Researcher: The target is the YvlB N-terminal domain-containing protein from Oceanobacillus: MREDIRKIIESVKQGNLDVDEASQLIEALKTEPKSNNTADYLKKSLRIDIESATREDVHVKIPIKMVKTMLKLGSNLMDKIPASVHYSSEIDMNVVIHAIDNEIEGTIIEVDSNKGDVIVISIK
The starting design is an 86-residue minibinder: SPDRAEYLEFIYEALREASRSPRGASLARRYLRRLREAEGDGAERLRAIGEEMKREAERAFRSRADNTVYVYFRLAFGALEPAINQ

In silico complex, binder last:
């Protein structure tokens, strides 16, 4: 449990904060994950999962810290990722770059290709 | 803008990630050593090592043995040409 949430709960138990105020503060802390989660976000990984009947399956995990370094280096390193190599007509990696710039997590791209392949790109 | 040292550090980090794969550990350590020894050598030596890493990535992909070697060797050789040109 987050230490700041624990302190709020303890204040309610001690009678120093009412339940409605505590609930409001806890909701505000839940909606701050971007400002408090930058270090936690860097520990997440970009995950690329491709299930194909006709090609090789792909299951790749790249630390977000490394992906951000790839973007800084700017040498088309994002183009070396299997989704870019094999599915460039179905997948726009700029969506992934946008998600990383905004510290978005979860499923970023989920696409069924016109050949029956399933591509899932996520950050978790 | 990125300099040669920044590209090389990324390449070494990519090879360290590849070394976490049981099948890729000795291979990644071998290429990490070869690149460190070749840092002072000319561009042709570095490009030759990069072409070897490209072939290792393709072999890993075809064998279906380990996407980790495939991905990280591709990232490593992809950063070598920019590193040389700094």
């Amino acid at each position: 449990m987050r230490e700041d949430i624990r302190k709020i709960i303890e204040s309610v138990k001690q009678g120093n904060l009412d339940v409605d105020e505590a609930s409001q503060l806890i909701e505000a802390l839940k909606t701050e994950p971007k400002s408090n989660n930058t270090a936690d976000y860097l520990k997440k990984s970009l995950r690329i999962d491709i299930e194909s009947a006709t090609r090789e399956d792909v299951h790749v995990k790249i630390p977000i810290k490394m992906v951000k370094t790839m973007l800084k280096l700017g040498s088309n390193l994002m183009d070396k990722i299997p989704a870019s190599v094999h599915y460039s007509s179905e997948i726009d990696m700029n969506v992934v770059i946008h998600a990383i710039d905004n510290e978005i997590e979860g499923t970023i791209i989920e696409v069924d290709s016109n050949k029956g392949d399933v591509i899932v790109i996520s950050i978790k | 803008s990125p300099d040669r040292a920044e590209y090389l550090e990324f390449i070494y980090e990519a090879l360290r990630e590849a070394s976490r794969s049981p099948r890729g550990a000795s291979l990644a350590r071998r290429y990490l050593r070869r690149l460190r020894e070749a840092e002072g050598d000319g561009a042709e030596r570095l490009r030759a090592i990069g072409e070897e890493m490209k072939r290792e990535a393709e072999r890993a992909f075809r064998s279906r043995a380990d996407n980790t070697v495939y991905v990280y060797f591709r990232l490593a050789f992809g950063a070598l040409e920019p590193a040389i040109n700094q």
How does it sit?

Modeller: Its first helix lies along the target helix bearing Met66, Thr69, Met70 and Leu73. Its fourth helix meets the target's Val58–Pro63 strand and the stretch around Lys80–Pro82. Every structure and binding effect here is computed rather than measured. The best design so far serves as the template for each mutant.

Researcher: Do Pro2→Gly and Tyr7→Phe, in the first helix, strengthen binding?

Modeller: No, predicted binding gets much weaker, with no reliable pose. Both original residues touch target Leu73, and Tyr7 hydrogen-bonds to its backbone. Losing that hydroxyl or loosening the helix start could be responsible.

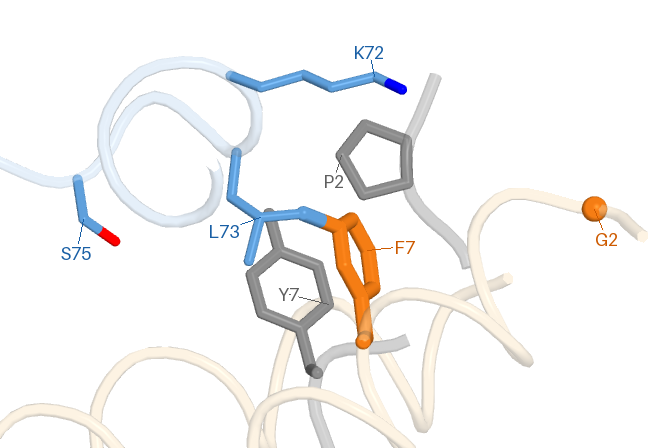
Pro2→Gly and Tyr7→Phe near target Lys72, Leu73 and Ser75, with old side chains gray, new ones orange and target residues blue. Here and below, any dashes link polar atoms that lie close in one sampled model; the text follows the consensus of the predictions, so the two can differ.

Researcher: Do Asn67→Gln and Arg74→Leu, in the fourth helix, weaken or strengthen binding?

Modeller: They strengthen it in the model. The longer Gln67 keeps the hydrogen bond to target His59's backbone and adds one to Asp57's. Leu74 trades arginine's bond to the target Lys80 backbone for nonpolar contact with Pro82. Either could help, and both enter the template.

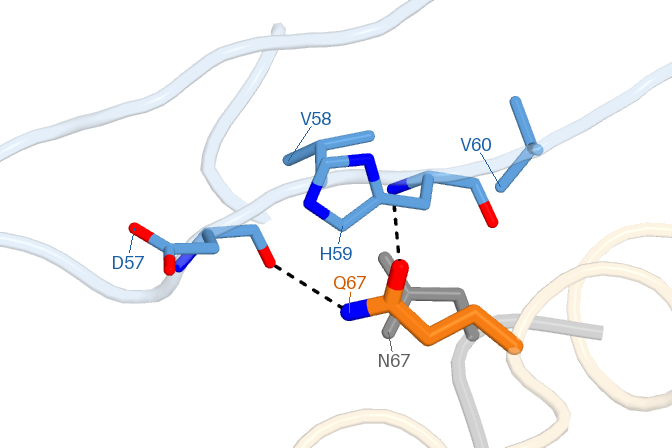
Asn67→Gln beside target Asp57, Val58, His59 and Val60.

Researcher: Are Phe10→Tyr and Thr68→Ser tolerated without loss of affinity?

Modeller: Yes, with predicted affinity about unchanged. Tyr10 leaves target Met66 but keeps Thr69, Met70 and Leu73, while Ser68 preserves threonine's hydrogen bond to the target Lys61 backbone. The template stays.

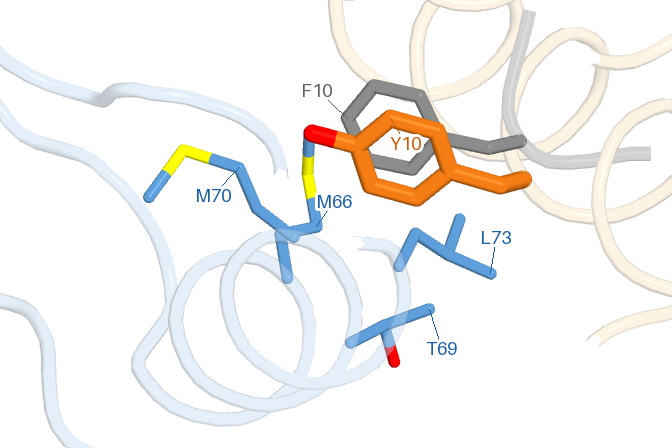
Phe10→Tyr beside target Met66, Thr69, Met70 and Leu73.

Researcher: Are Tyr7→Arg and Tyr72→Pro neutral as far as binding goes?

Modeller: No, they are predicted to be highly detrimental, leaving no dependable pose. The rings that covered target Leu73, Pro63 and Met66 are gone, and proline may also distort the fourth helix.

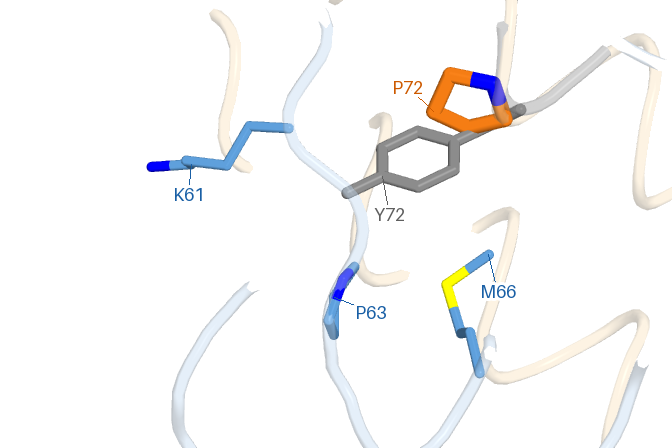
Tyr72→Pro near target Lys61, Pro63 and Met66.

Researcher: I'm curious whether Tyr72→Glu and Leu74→Tyr hold the target more firmly than the template does.

Modeller: No, far less firmly in the prediction, and the pose shifts. Tyr74 touches target Lys80 and Pro82, but Glu72 abandons Pro63 and Met66 and only grazes Lys61. A carboxylate probably suits that nonpolar patch poorly.

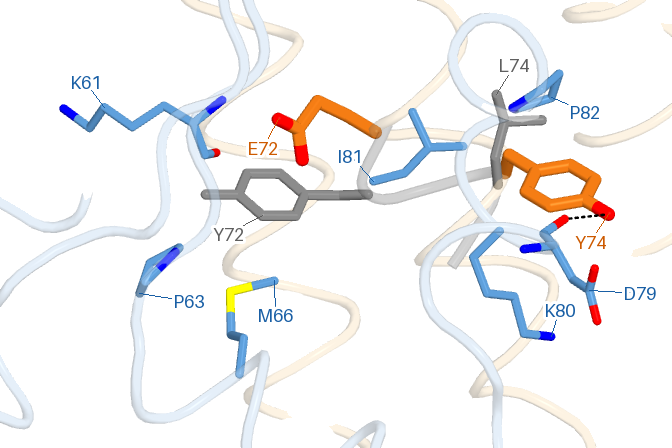
Tyr72→Glu and Leu74→Tyr with target Lys61, Pro63, Met66, Lys80 and Pro82.

Researcher: Do Glu6→Leu and Phe10→Tyr strengthen binding?

Modeller: No, computed binding drops sharply. Leu6 touches target Thr69 in place of the salt bridge to Lys72, and Tyr10 loses Met70 and Leu73. Since Tyr10 is tolerated alongside Ser68, the cause may be Leu6 or this pairing.

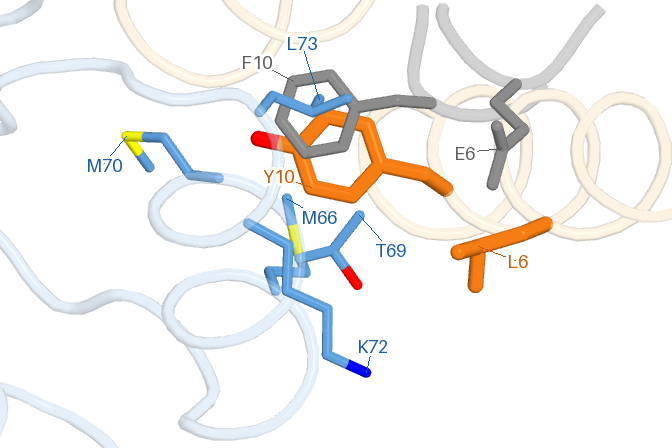
Glu6→Leu and Phe10→Tyr beside target Met66, Thr69, Met70, Lys72 and Leu73.

Researcher: Do Phe61→Gln and Arg62→Met weaken or strengthen binding?

Modeller: They greatly weaken modelled binding, and no convincing pose emerges. Phe61, in the binder's third helix, rests against target Ile81 and Pro82, while Arg62, in the following loop, pairs with target Glu56. The mutant forfeits both a ring and a salt bridge.

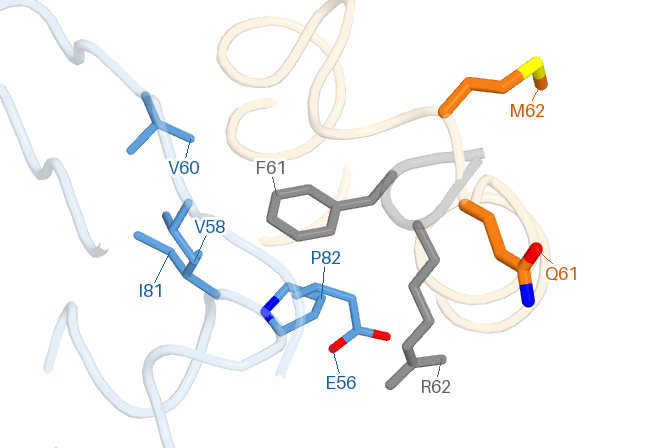
Phe61→Gln and Arg62→Met near target Glu56, Ile81 and Pro82, with the mutant laid onto the template's pose.

Researcher: Does affinity survive Phe61→Pro and Val71→Ile?

Modeller: No, much of the predicted affinity is lost. Ile71 keeps valine's contacts with target Val60 and Ile81, whereas Pro61 has no lasting hold on the target. That points toward the lost ring or a disturbed helix, without clearing Ile71.

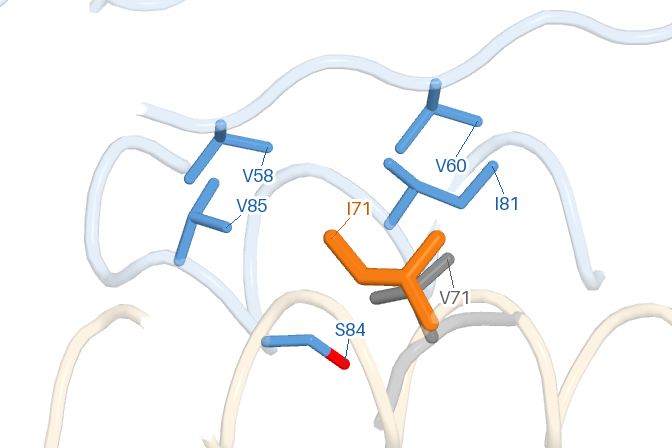
Val71→Ile near target Val58, Val60 and Ile81, with the old binder laid onto the new pose.

Researcher: Are Phe10→Thr and Leu74→His neutral for binding?

Modeller: No, the predicted harm is large. His74 still meets target Pro82, but Thr10 keeps only Thr69, losing Met66, Met70 and Leu73. It may be too short and polar for that surface.

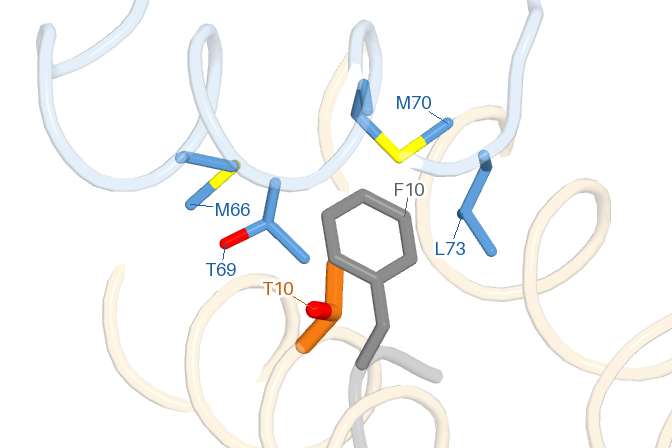
Phe10→Thr beside target Met66, Thr69, Met70 and Leu73.

Researcher: Would Glu17→Asp and Tyr72→His leave the target bound more firmly?

Modeller: No, much less firmly in the model, and in a different pose. The shorter Asp17 loses target Met66, and His72 leaves Pro63 and Met66, just brushing His59 and Val60. A smaller, more polar ring seems a poor substitute, though both changes may contribute.

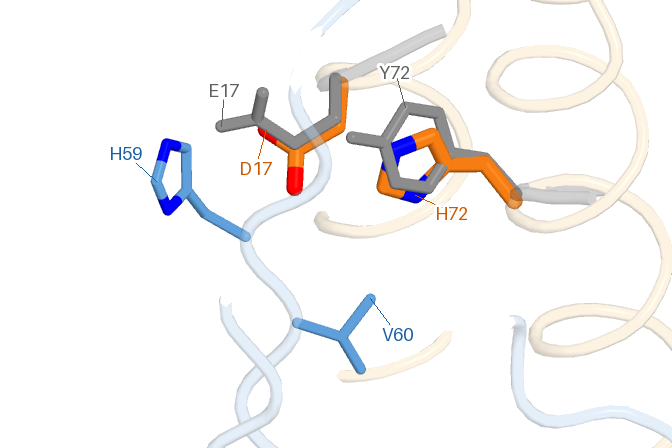
Glu17→Asp and Tyr72→His with target His59 and Val60, the old binder laid onto the new pose.

Researcher: Do Phe10→Trp and Phe61→Trp strengthen binding?

Modeller: No, it is predicted to get far weaker. Trp10 keeps target Thr69, Met70 and Leu73 but loses Met66. Trp61 leaves Ile81 and Pro82 to hydrogen-bond with Glu56, which may be poor compensation for the nonpolar contact.

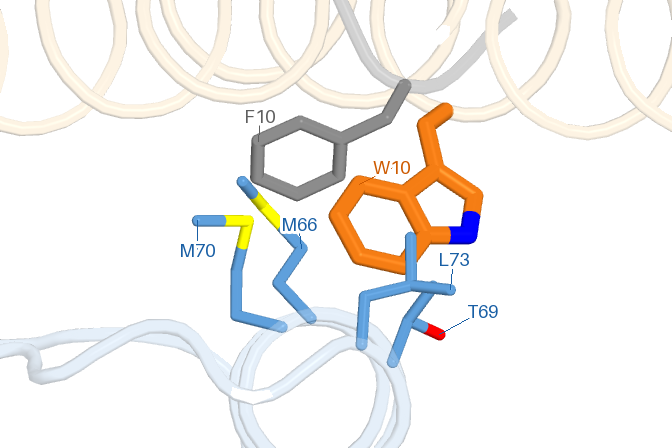
Phe10→Trp beside target Met66, Thr69, Met70 and Leu73.

Researcher: Do Phe10→Leu and Leu75→Ile weaken or strengthen binding?

Modeller: They strengthen predicted binding, and both join the template. Leu10 gives up target Met66 but holds Thr69, Met70 and Leu73. Ile75, in the fourth helix, exchanges target Ile62 for Met66 while keeping Met70 and Lys80. The two aliphatic side chains may fit better together around the methionines.

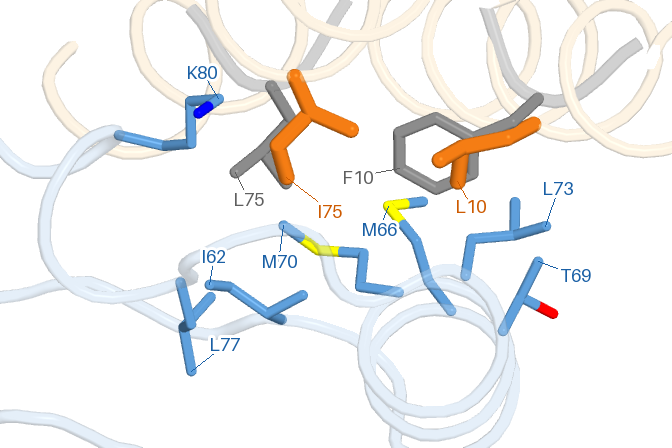
Phe10→Leu and Leu75→Ile among target Ile62, Met66, Thr69, Met70, Leu73 and Lys80.

Researcher: Are Val71→Tyr and Ile75→Leu tolerated?

Modeller: No, computed affinity falls steeply. Valine nestles among target Val60, Ile62, Lys80 and Ile81, but Tyr71 reaches only Val58, and Leu75 makes no consistent contact. Leucine does touch the target in earlier templates, so the bulky tyrosine is the likelier cause.

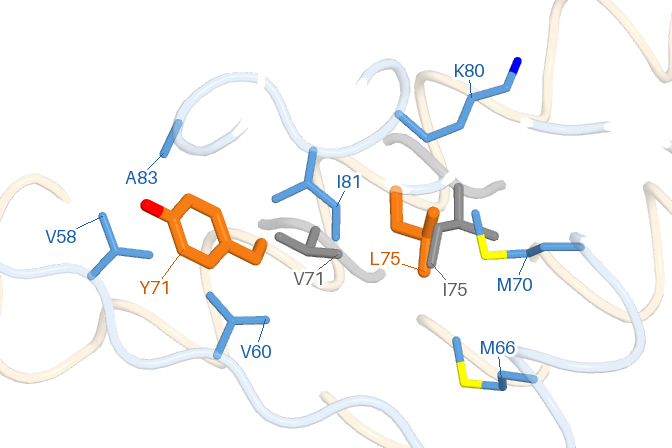
Val71→Tyr and Ile75→Leu near target Val58, Val60, Met66, Met70, Lys80 and Ile81.

Researcher: Are Glu6→Leu and Glu13→Gln neutral for binding?

Modeller: Yes, about neutral in the prediction, so the template stays. Leu6 loses the salt bridge but still lies against target Lys72 and Leu73. Gln13 keeps target Met66 and adds a hydrogen bond to Thr69. The bridge appears dispensable here, unless Gln13 offsets its loss.

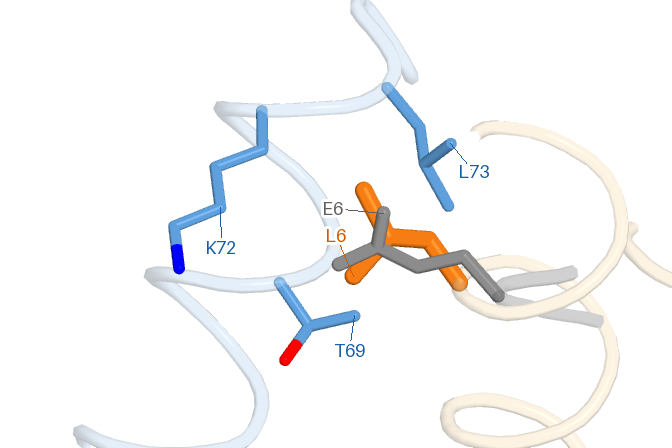
Glu6→Leu beside target Thr69, Lys72 and Leu73.

Researcher: I wonder whether Leu10→Ala and Ala14→Val give a firmer hold than the template.

Modeller: No, the modelled hold is far looser. Val14 touches target Met66 as alanine does, but Ala10 keeps only Leu73, losing Thr69 and Met70. As with threonine, a short side chain at 10 probably leaves a gap.

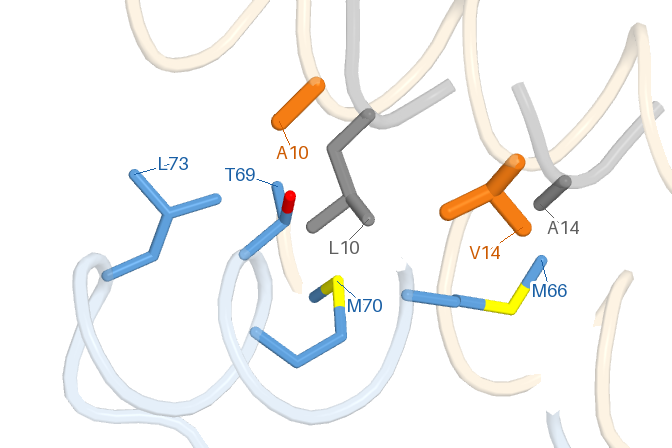
Leu10→Ala and Ala14→Val beside target Met66, Thr69, Met70 and Leu73.

Researcher: Do Glu13→Met and Val71→Thr strengthen binding?

Modeller: Yes, predicted binding is stronger, and the template takes both. Met13 extends its contact from target Met66 to Lys65. Thr71, about valine's size, loses target Ile81 but keeps Val60, Ile62 and Lys80, and gains a hydrogen bond to the Lys80 backbone. Their separate contributions are unknown.

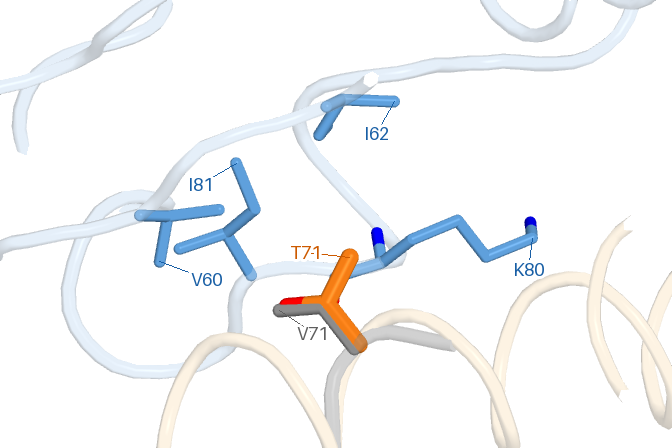
Val71→Thr among target Val60, Ile62, Lys80 and Ile81.

Researcher: Do Met13→Glu and Thr71→Trp weaken or strengthen binding?

Modeller: They weaken it greatly in the model. Glu13 loses target Lys65. Trp71 adds target Met70 and Ile81 and bonds to the backbone of Leu77 instead of Lys80, but the pose shifts and binder Glu6 and Leu10 leave target Leu73. The large ring may lever the binder out of place.

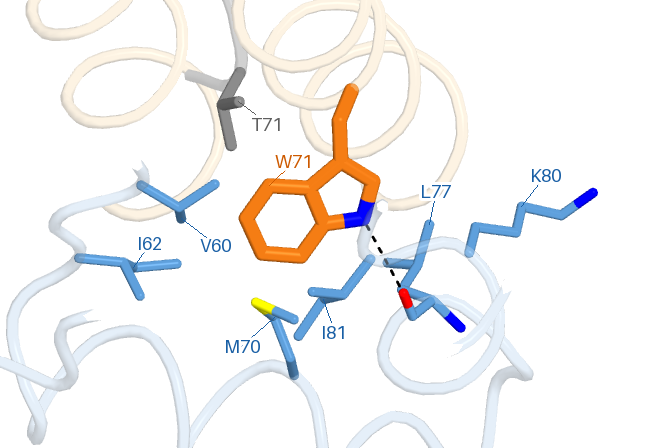
Thr71→Trp among target Val60, Ile62, Met70, Leu77, Lys80 and Ile81.

Researcher: Are Gln67→Arg and Leu74→Asp tolerated without loss of affinity?

Modeller: No, some predicted affinity is lost. Gln67 hydrogen-bonds to target Glu56 and the Asp57 and His59 backbone, whereas Arg67 has only a main-chain bond to His59, despite the nearby acids. Asp74 loses target Pro82 and scarcely meets Lys80. Neither new charge finds a salt bridge.

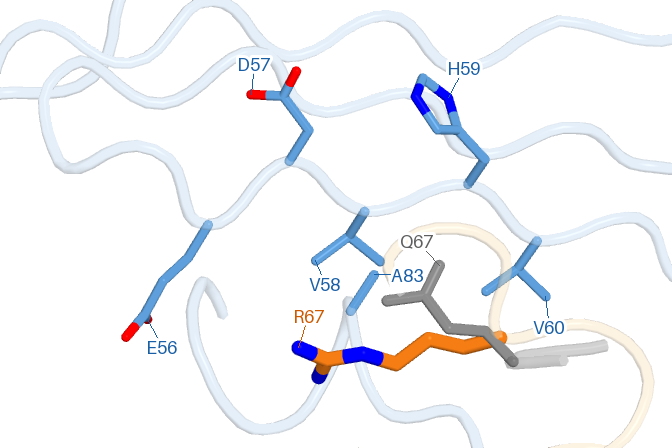
Gln67→Arg near target Glu56, Asp57, Val58 and His59.

Researcher: Are Met13→Gln and Thr68→Tyr neutral as far as binding goes?

Modeller: No, they are predicted to be very damaging. Gln13 keeps target Met66 but loses Lys65. Tyr68 gives up the bond to the target Lys61 backbone and only skims His59 and Val60. Serine preserves that bond, so a small hydroxyl side chain probably fits best.

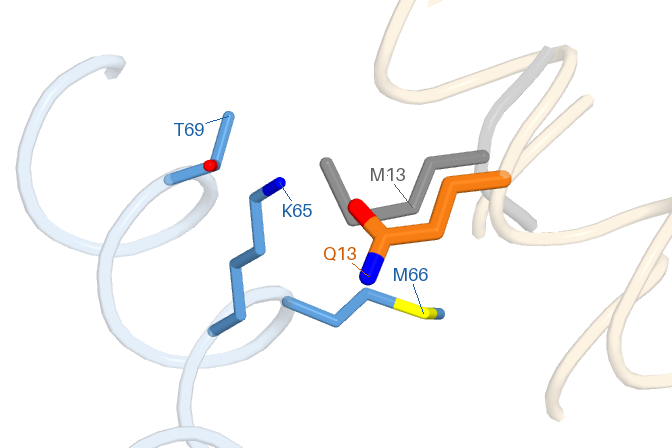
Met13→Gln beside target Lys65, Met66 and Thr69.

Researcher: Which design is best overall?

Modeller: The one carrying Phe10→Leu, Glu13→Met, Asn67→Gln, Val71→Thr, Arg74→Leu and Leu75→Ile. It is predicted to bind far better than the start, with a confidently modelled interface.
Its sequence is: SPDRAEYLELIYMALREASRSPRGASLARRYLRRLREAEGDGAERLRAIGEEMKREAERAFRSRADQTVYTYFLIAFGALEPAINQ

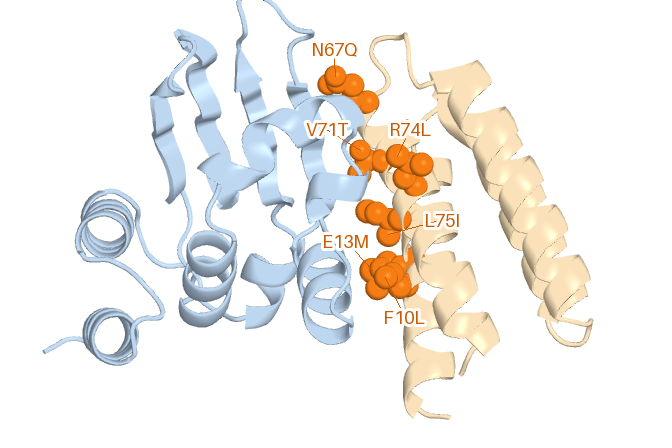
The final complex, with the target pale blue, the binder pale orange and side chains that differ from the start as orange spheres.

Researcher: What does this target want from a binder?

Modeller: With changes made in pairs, individual preferences are inferences. Along the target's Lys65–Leu73 helix, the predictions favor nonpolar coverage from binder Leu10, Met13 and Ile75, with Tyr7 at Leu73 and Tyr72 over Pro63 and Met66. They also favor keeping binder Phe61 and Leu74 near target Pro82.

Exposed target backbone appears to suit neutral hydrogen-bonding side chains: binder Gln67 for Asp57 and His59, a small hydroxyl at 68 for Lys61, and the compact Thr71 for Lys80. The predictions argue against very short residues at binder position 10, bulky rings at 68 or 71, acids at 72 or 74, and proline at 61 or 72.